Side-chain swaps in a minibinder against a Quesadillavirus minor tail protein

The target was a minor tail protein from Quesadillavirus, or possibly one domain of it. Its site combined a helix bearing several tyrosines with strands and loops that offered nonpolar side chains and backbone hydrogen bonds.

Target sequence: MTTYGLQFEQLQDPNDPESWATVTAPFQTVEAATAAQNYYASYFGDSARNFQVVSAPDPDWFDWNAGDPEDDATFSFGWSYTAPVYPYTVPMTYFTQVSPAIDFEQMQAGWAEDQAKPEEERAPDLKRIYAAKVVWQPVEATPGQ

Starting minibinder, 74 residues: PSEDEIMEELIIIVQAFGNASEEEVLQKSYEKIKEMDPEASEEEVEELLEQVKVLLKAVRRFSKGGFVQAVLER

Co-folded model of the target and the binder:
Amino acid sequence: MTTYGLQFEQLQDPNDPESWATVTAPFQTVEAATAAQNYYASYFGDSARNFQVVSAPDPDWFDWNAGDPEDDATFSFGWSYTAPVYPYTVPMTYFTQVSPAIDFEQMQAGWAEDQAKPEEERAPDLKRIYAAKVVWQPVEATPGQ
Amino acid sequence: PSEDEIMEELIIIVQAFGNASEEEVLQKSYEKIKEMDPEASEEEVEELLEQVKVLLKAVRRFSKGGFVQAVLER
């Protein structure tokens, strides 16, 4: 299956004009990624540019357990959890390939912070996950047209 | 428009405005709800905005400066 994204350049530090980095906000459908451009452009203003809708094969997520994957540029690391938003459930996936400003150590700190909470305060069904690096490609116009 | 279609749009807003104040997110959400369903009752709008509040807390839980892929399921 296919994961979609809205890729753009984002200024990581507003006081550093060389701090542009490519980021990708992931979405379930091409329609959602396309619709999001107006919201992201509105929110980030001059801190975002060069928007493009992209796609990749769905990552093959593995349950990241105790110390097995090292901090390695060939992986994408993340969390998954599900938010109950009655009458819906909202599965959420956060991973490093969509925000290169957040590194492996920040992901680990977030996990440790949650795991240090009393059990009733922890995120339900929170999982650390990893996969082979996501490779984003532009969404092509209809072929042969 | 169905409630599901409105929630799909609100999820996008919450993802895009995840670092904004709750008040700003609620205002943007309100504007979108009235745009998509101008005849929504006050009760329907209030219910949707309560869902936005819960969604925003969930998005912010782990997404410090990052992006979250959020999928709507029933």

All structures and binding effects here were predicted by a model, and experiments might show otherwise. Each candidate was made by swapping binder residues in the template, the best design up to that point.

1. Q69L replaced a strand glutamine that lay against target Pro26 and Phe27 and hydrogen-bonded to the backbones of Phe27 and Thr93. The swap was predicted to improve binding and entered the template. Leucine gave up the bond to Phe27 but kept the other contacts, suggesting that this surface suited a nonpolar side chain.

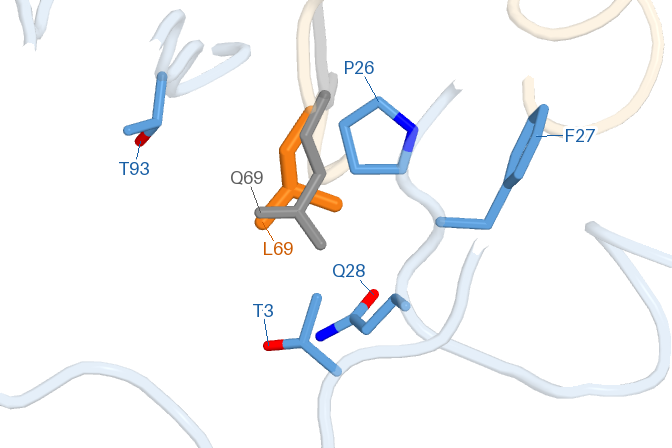
Q69L near target Pro26, Phe27 and Thr93, with the old side chain gray, the new one orange and target residues blue. In every panel, a dashed line is a polar contact in that particular model; the discussion ignores those that don't recur across predictions.

2. F67G removed a loop ring that nestled among target Phe8, Val23, Ala25, Tyr40 and Val98. The calculation strongly disfavored it. Glycine made only glancing contacts, probably leaving this hydrophobic patch uncovered and loosening the loop.

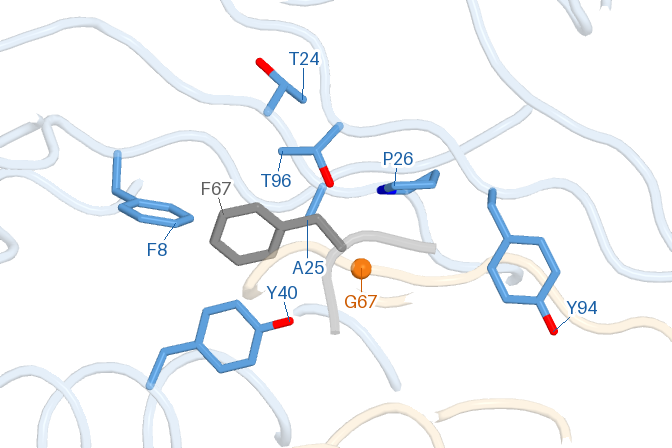
F67G with target Phe8, Ala25 and Tyr40.

3. Q51R and V71K were made together. Gln51, in the binder's third helix, touched target Val85 and hydrogen-bonded to the Tyr86 backbone. Val71, just beyond the binder's strand, touched target Gln28 and formed a backbone bond with Pro91. Predicted binding was essentially unchanged, and the template stayed. Both new residues reproduced the old contacts, so their positive charges seemed to add little.

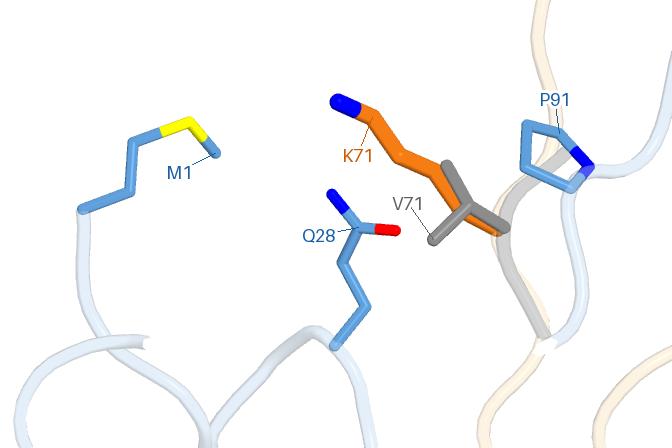
V71K with target Gln28 and Pro91.

4. Q51I and V71T altered the same positions, beside target Val85 and Gln28 respectively. The calculation showed no clear preference, and neither swap was kept. Threonine preserved valine's contacts, while isoleucine lost the bond to target Tyr86. New backbone bonds from binder Ala58 and Val59 to target Tyr94 may have compensated.

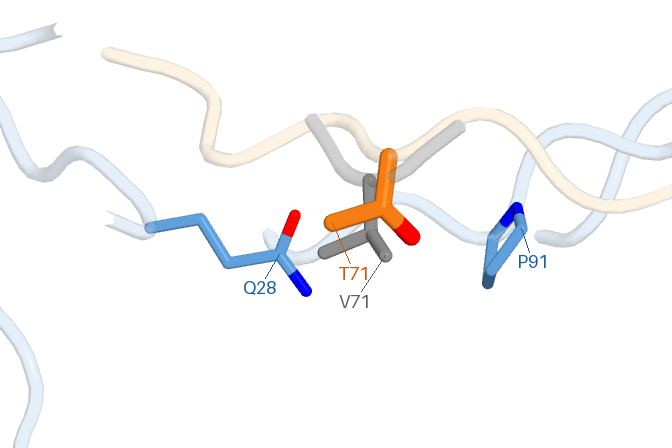
V71T with target Gln28 and Pro91.

5. A20G, paired with V71T near target Gln28, trimmed a loop alanine that touched target Tyr43 and bonded to it through the backbone. This candidate was a poorer predicted binder. Threonine again preserved its position's contacts, whereas glycine scarcely reached Tyr43, making the loop change the likelier cause.

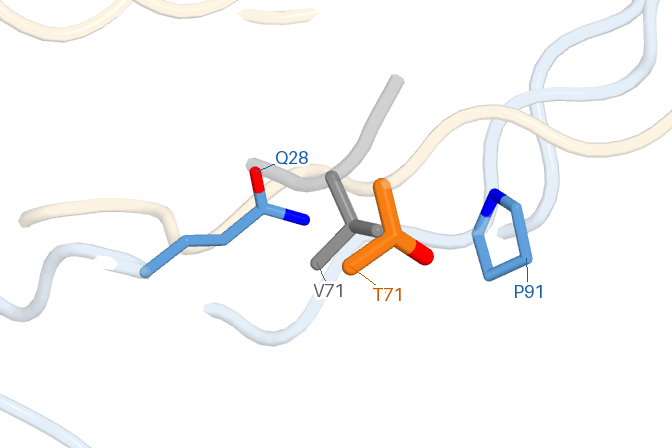
V71T beside target Gln28 and Pro91.

6. F17Y and A70D changed a first-helix phenylalanine resting on target Tyr39 and Tyr43 and a strand alanine resting on target Met92. The pair was predicted to impair binding severely. The binder adopted a different pose, with Tyr17 against target Glu31, Ala32 and Ala35, and Asp70 without a lasting partner. A charge beside methionine or an added hydroxyl among the rings could have disturbed the original fit.

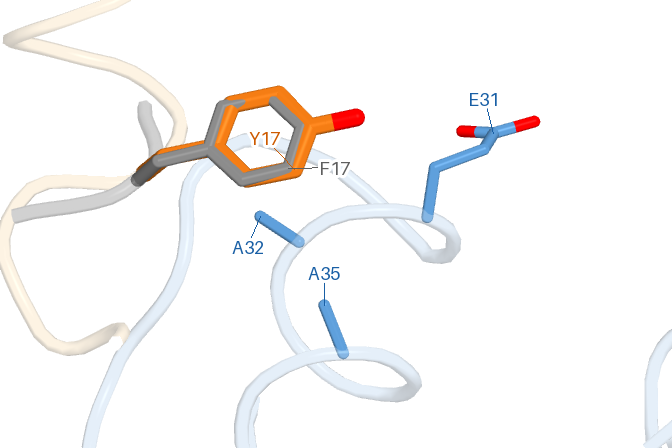
F17Y near target Glu31, Ala32 and Ala35, with the old binder laid onto the new pose.

7. N19V replaced a loop asparagine that touched target Tyr43 and hydrogen-bonded to it through the binder's backbone. The swap was disfavored by the calculation. Valine only grazed that tyrosine and the bond disappeared, perhaps because a beta-branched residue could not adopt the loop shape available to asparagine.

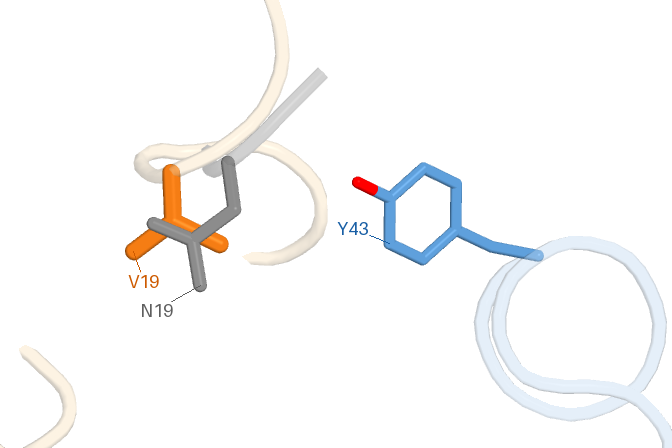
N19V with target Tyr43.

8. V54I enlarged a third-helix residue that brushed target Pro84 and Val85, while L72K replaced a leucine lying against target Tyr88. The result was a much poorer predicted binder. Both positions kept their contacts, which therefore explained little, although elsewhere binder Ala20 lost its bond to target Tyr43. Lysine may have been a less suitable cover for the Tyr88 ring.

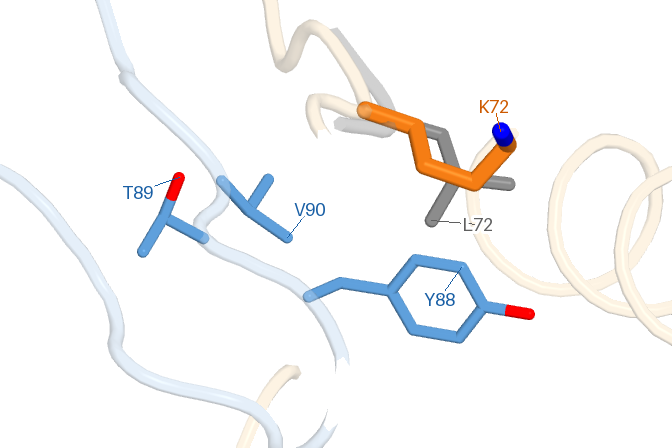
L72K with target Tyr88, Thr89 and Val90.

9. A58Y replaced a third-helix alanine touching target Tyr81 and Met92, and came with V71K beside target Gln28. The calculation favored this candidate, and both swaps joined the template. Tyr58 retained alanine's partners, reached target Ala83, Pro84, Ala123 and Pro124, and bonded to Tyr81 through its own backbone. Lys71 merely kept valine's contacts, so the ring's wider coverage was the likelier source of the gain, though it was never tested alone.

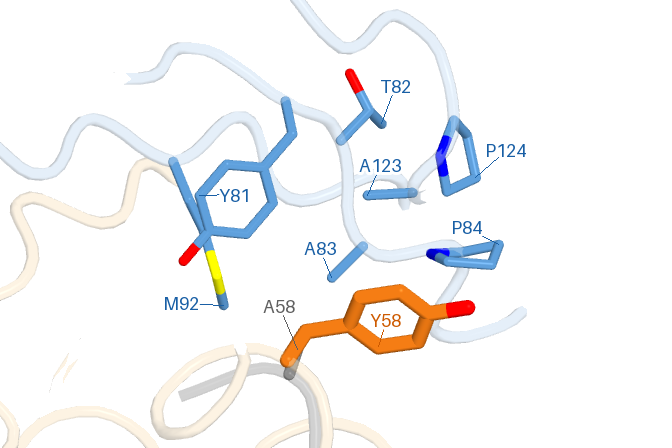
A58Y with target Tyr81, Ala83, Pro84 and Met92.

10. G66A and F67Y changed a loop glycine with no consistent partner and the phenylalanine in the patch around target Phe8, Val23 and Tyr40. Together they were predicted to impair binding. Ala66 made only faint contacts. Tyr67 left the patch, touching target Tyr94 and Gln97 and hydrogen-bonding to Gln10 and the Phe95 backbone. These bonds apparently did not repay the lost hydrophobic contact.

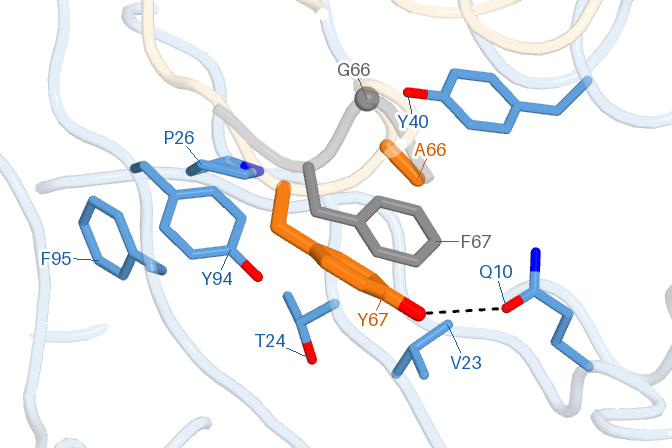
F67Y and G66A with target Gln10, Tyr40, Tyr94 and Phe95.

11. A16L and F17G redistributed bulk on the first helix, where alanine met target Tyr39 and Tyr40 and phenylalanine met Tyr39 and Tyr43. The calculation disfavored the pair. Leucine additionally reached target Phe27 and Ala36, but glycine lost Tyr43 and hardly met Tyr39. The missing ring and glycine's weak helix preference may have outweighed the added contacts.

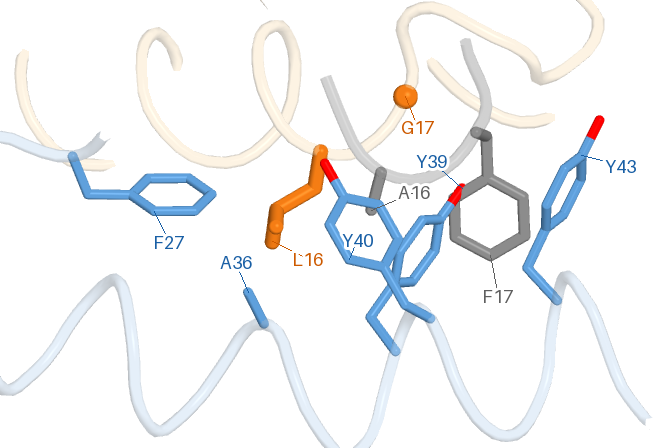
A16L and F17G with target Phe27, Ala36, Tyr39, Tyr40 and Tyr43.

12. Q15V replaced a first-helix glutamine whose backbone bonded to target Tyr40, and Q51R replaced the glutamine contacting target Val85 and Tyr86. This was a better predicted binder and became the template. Val15 only skimmed Tyr40, Arg51 kept the old contacts, and binder Tyr58 gained target Thr82. The contacts offered no clear explanation. Candidate 3 had carried Q51R without benefit, which hinted at a role for Val15 but did not isolate it.

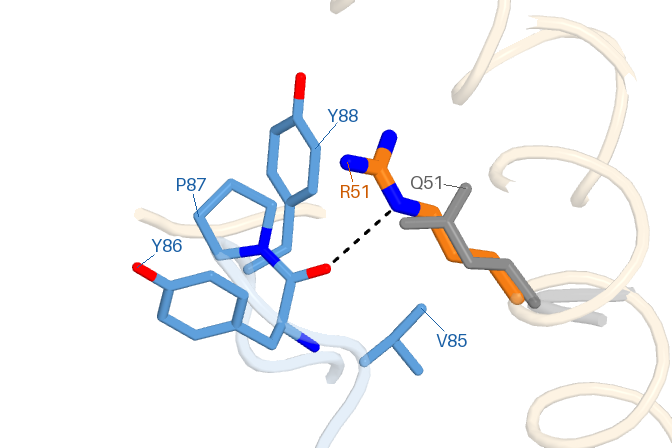
Q51R with target Val85 and Tyr86.

13. G66S changed the loop glycine, now in faint contact with target Tyr94. Its companion, E73D, shortened a glutamate that touched target Pro91 and paired with the Thr89 backbone. The swaps were predicted to impair binding. Asp73 kept those contacts, while Ser66 engaged target Tyr40 and Phe44. Binder Phe67 lost target Tyr40 and Val98, suggesting that serine had displaced its neighbor.

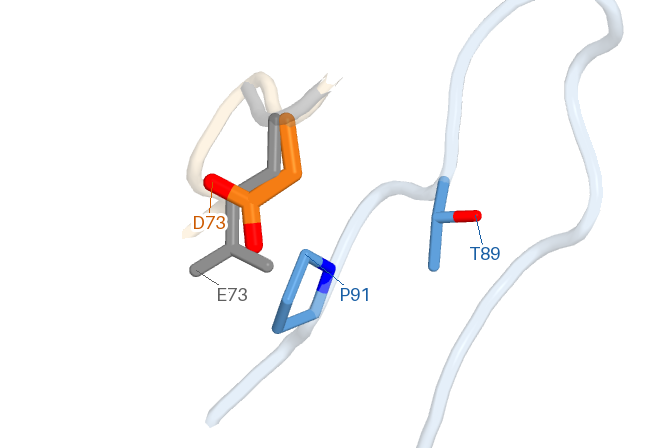
E73D with target Thr89 and Pro91.

14. Y58E and R61K altered the third helix, where tyrosine covered target Tyr81 through Pro84 and Met92, and arginine touched target Arg122 and bonded to the Glu121 backbone. The candidate was heavily disfavored by the calculation. Glu58 retained only target Ala83, and Lys61 bonded to the Arg122 backbone instead. Trading a broad ring for a charge on a largely nonpolar surface was a plausible cause, although lysine may have contributed.

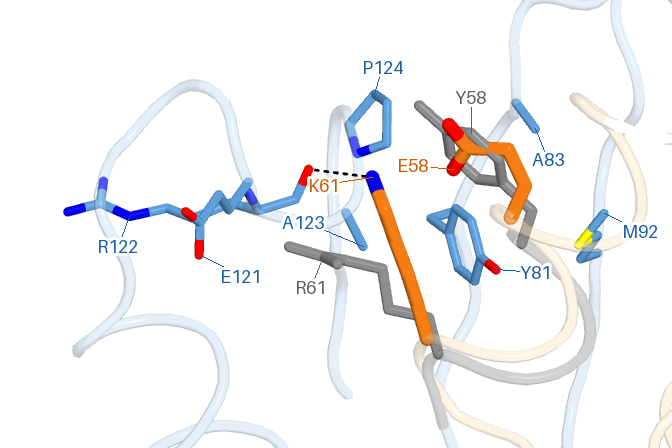
Y58E and R61K with target Tyr81, Ala83, Met92, Glu121 and Arg122.

15. E8D shortened a first-helix glutamate with no regular target contact, and L55Q replaced a third-helix leucine lying on target Val85 and Val90. A far poorer predicted binder resulted. The model could not place it reliably, so its contacts were unknown. A polar amide facing two valines, or a helix weakened by aspartate, might have been responsible.

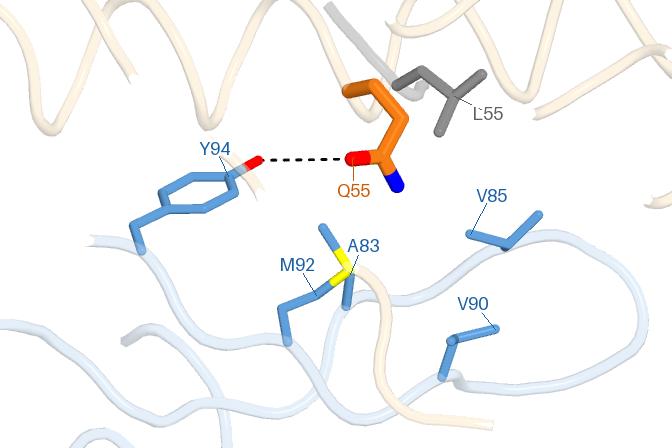
L55Q with target Val85, Val90 and Met92.

16. A16R replaced the alanine against target Tyr39 and Tyr40, while E73K reversed the charge beside target Thr89 and Pro91. These swaps were predicted to impair binding greatly. Lys73 preserved its position's contacts, but Arg16 touched only target Ala36, and binder Glu9 lost its bond to target Tyr39. The long, charged arginine probably fitted poorly between the helices.

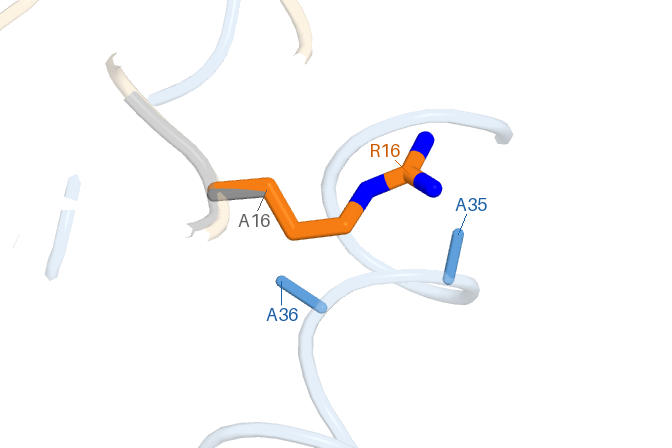
A16R near target Ala35 and Ala36, with the old binder laid onto the new pose.

17. V59L and L69I exchanged nonpolar residues: a third-helix valine on target Met92 and the strand leucine on target Pro26, Phe27 and Gln28. The calculation disfavored the combination. Ile69 kept its contacts and added target Phe95, but Leu59 left Met92, and binder Tyr58 lost its bond to target Tyr81. The extra bulk at position 59 may have shifted the helix.

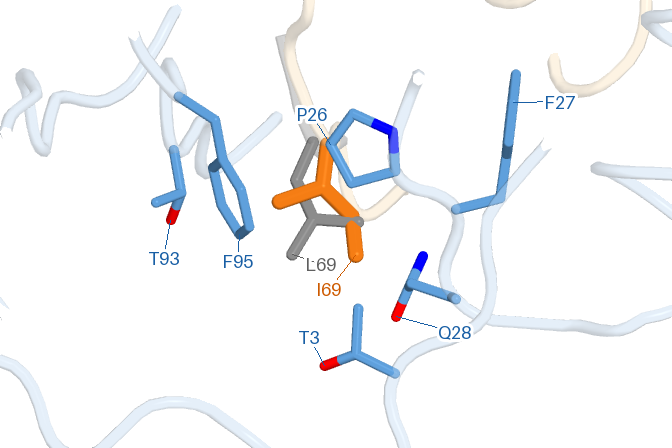
L69I with target Pro26, Phe27, Gln28 and Phe95.

The best design was candidate 12, which carried Q15V, Q51R, A58Y, Q69L and V71K. It was a far better predicted binder than the starting design, and its interface was modelled with confidence.

Final sequence: PSEDEIMEELIIIVVAFGNASEEEVLQKSYEKIKEMDPEASEEEVEELLERVKVLLKYVRRFSKGGFVLAKLER

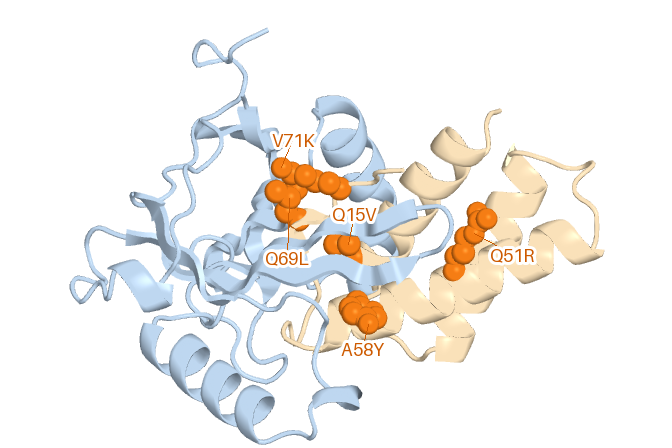
The final complex, with the target pale blue, the binder pale orange and side chains that differ from the start as orange spheres.

Overall, the predictions favored nonpolar coverage of this target: phenylalanine at binder position 67 in the patch around target Phe8, tyrosine at 58 across target Tyr81 to Pro84, and leucine at 69 against target Pro26 and Phe27. The backbones of binder residues 69, 71 and 73 paired with target Thr93, Pro91 and Thr89, and position 71 accepted valine, threonine or lysine. Along the target's tyrosine-bearing helix, the favored binder had a small Ala16, an aromatic Phe17 and a loop containing Asn19 and Ala20. It also retained the aliphatic Leu55, Val59, Ala70 and Leu72 against the target stretch from Val85 to Met92.

The predictions argued most directly against removing the ring at binder position 67 or placing valine at 19. Less certainly, since the swaps came in pairs, they discouraged charges at 16, 58, 70 and 72, a polar residue at 55, glycine at 17 or 20, and added bulk at 59 or 66.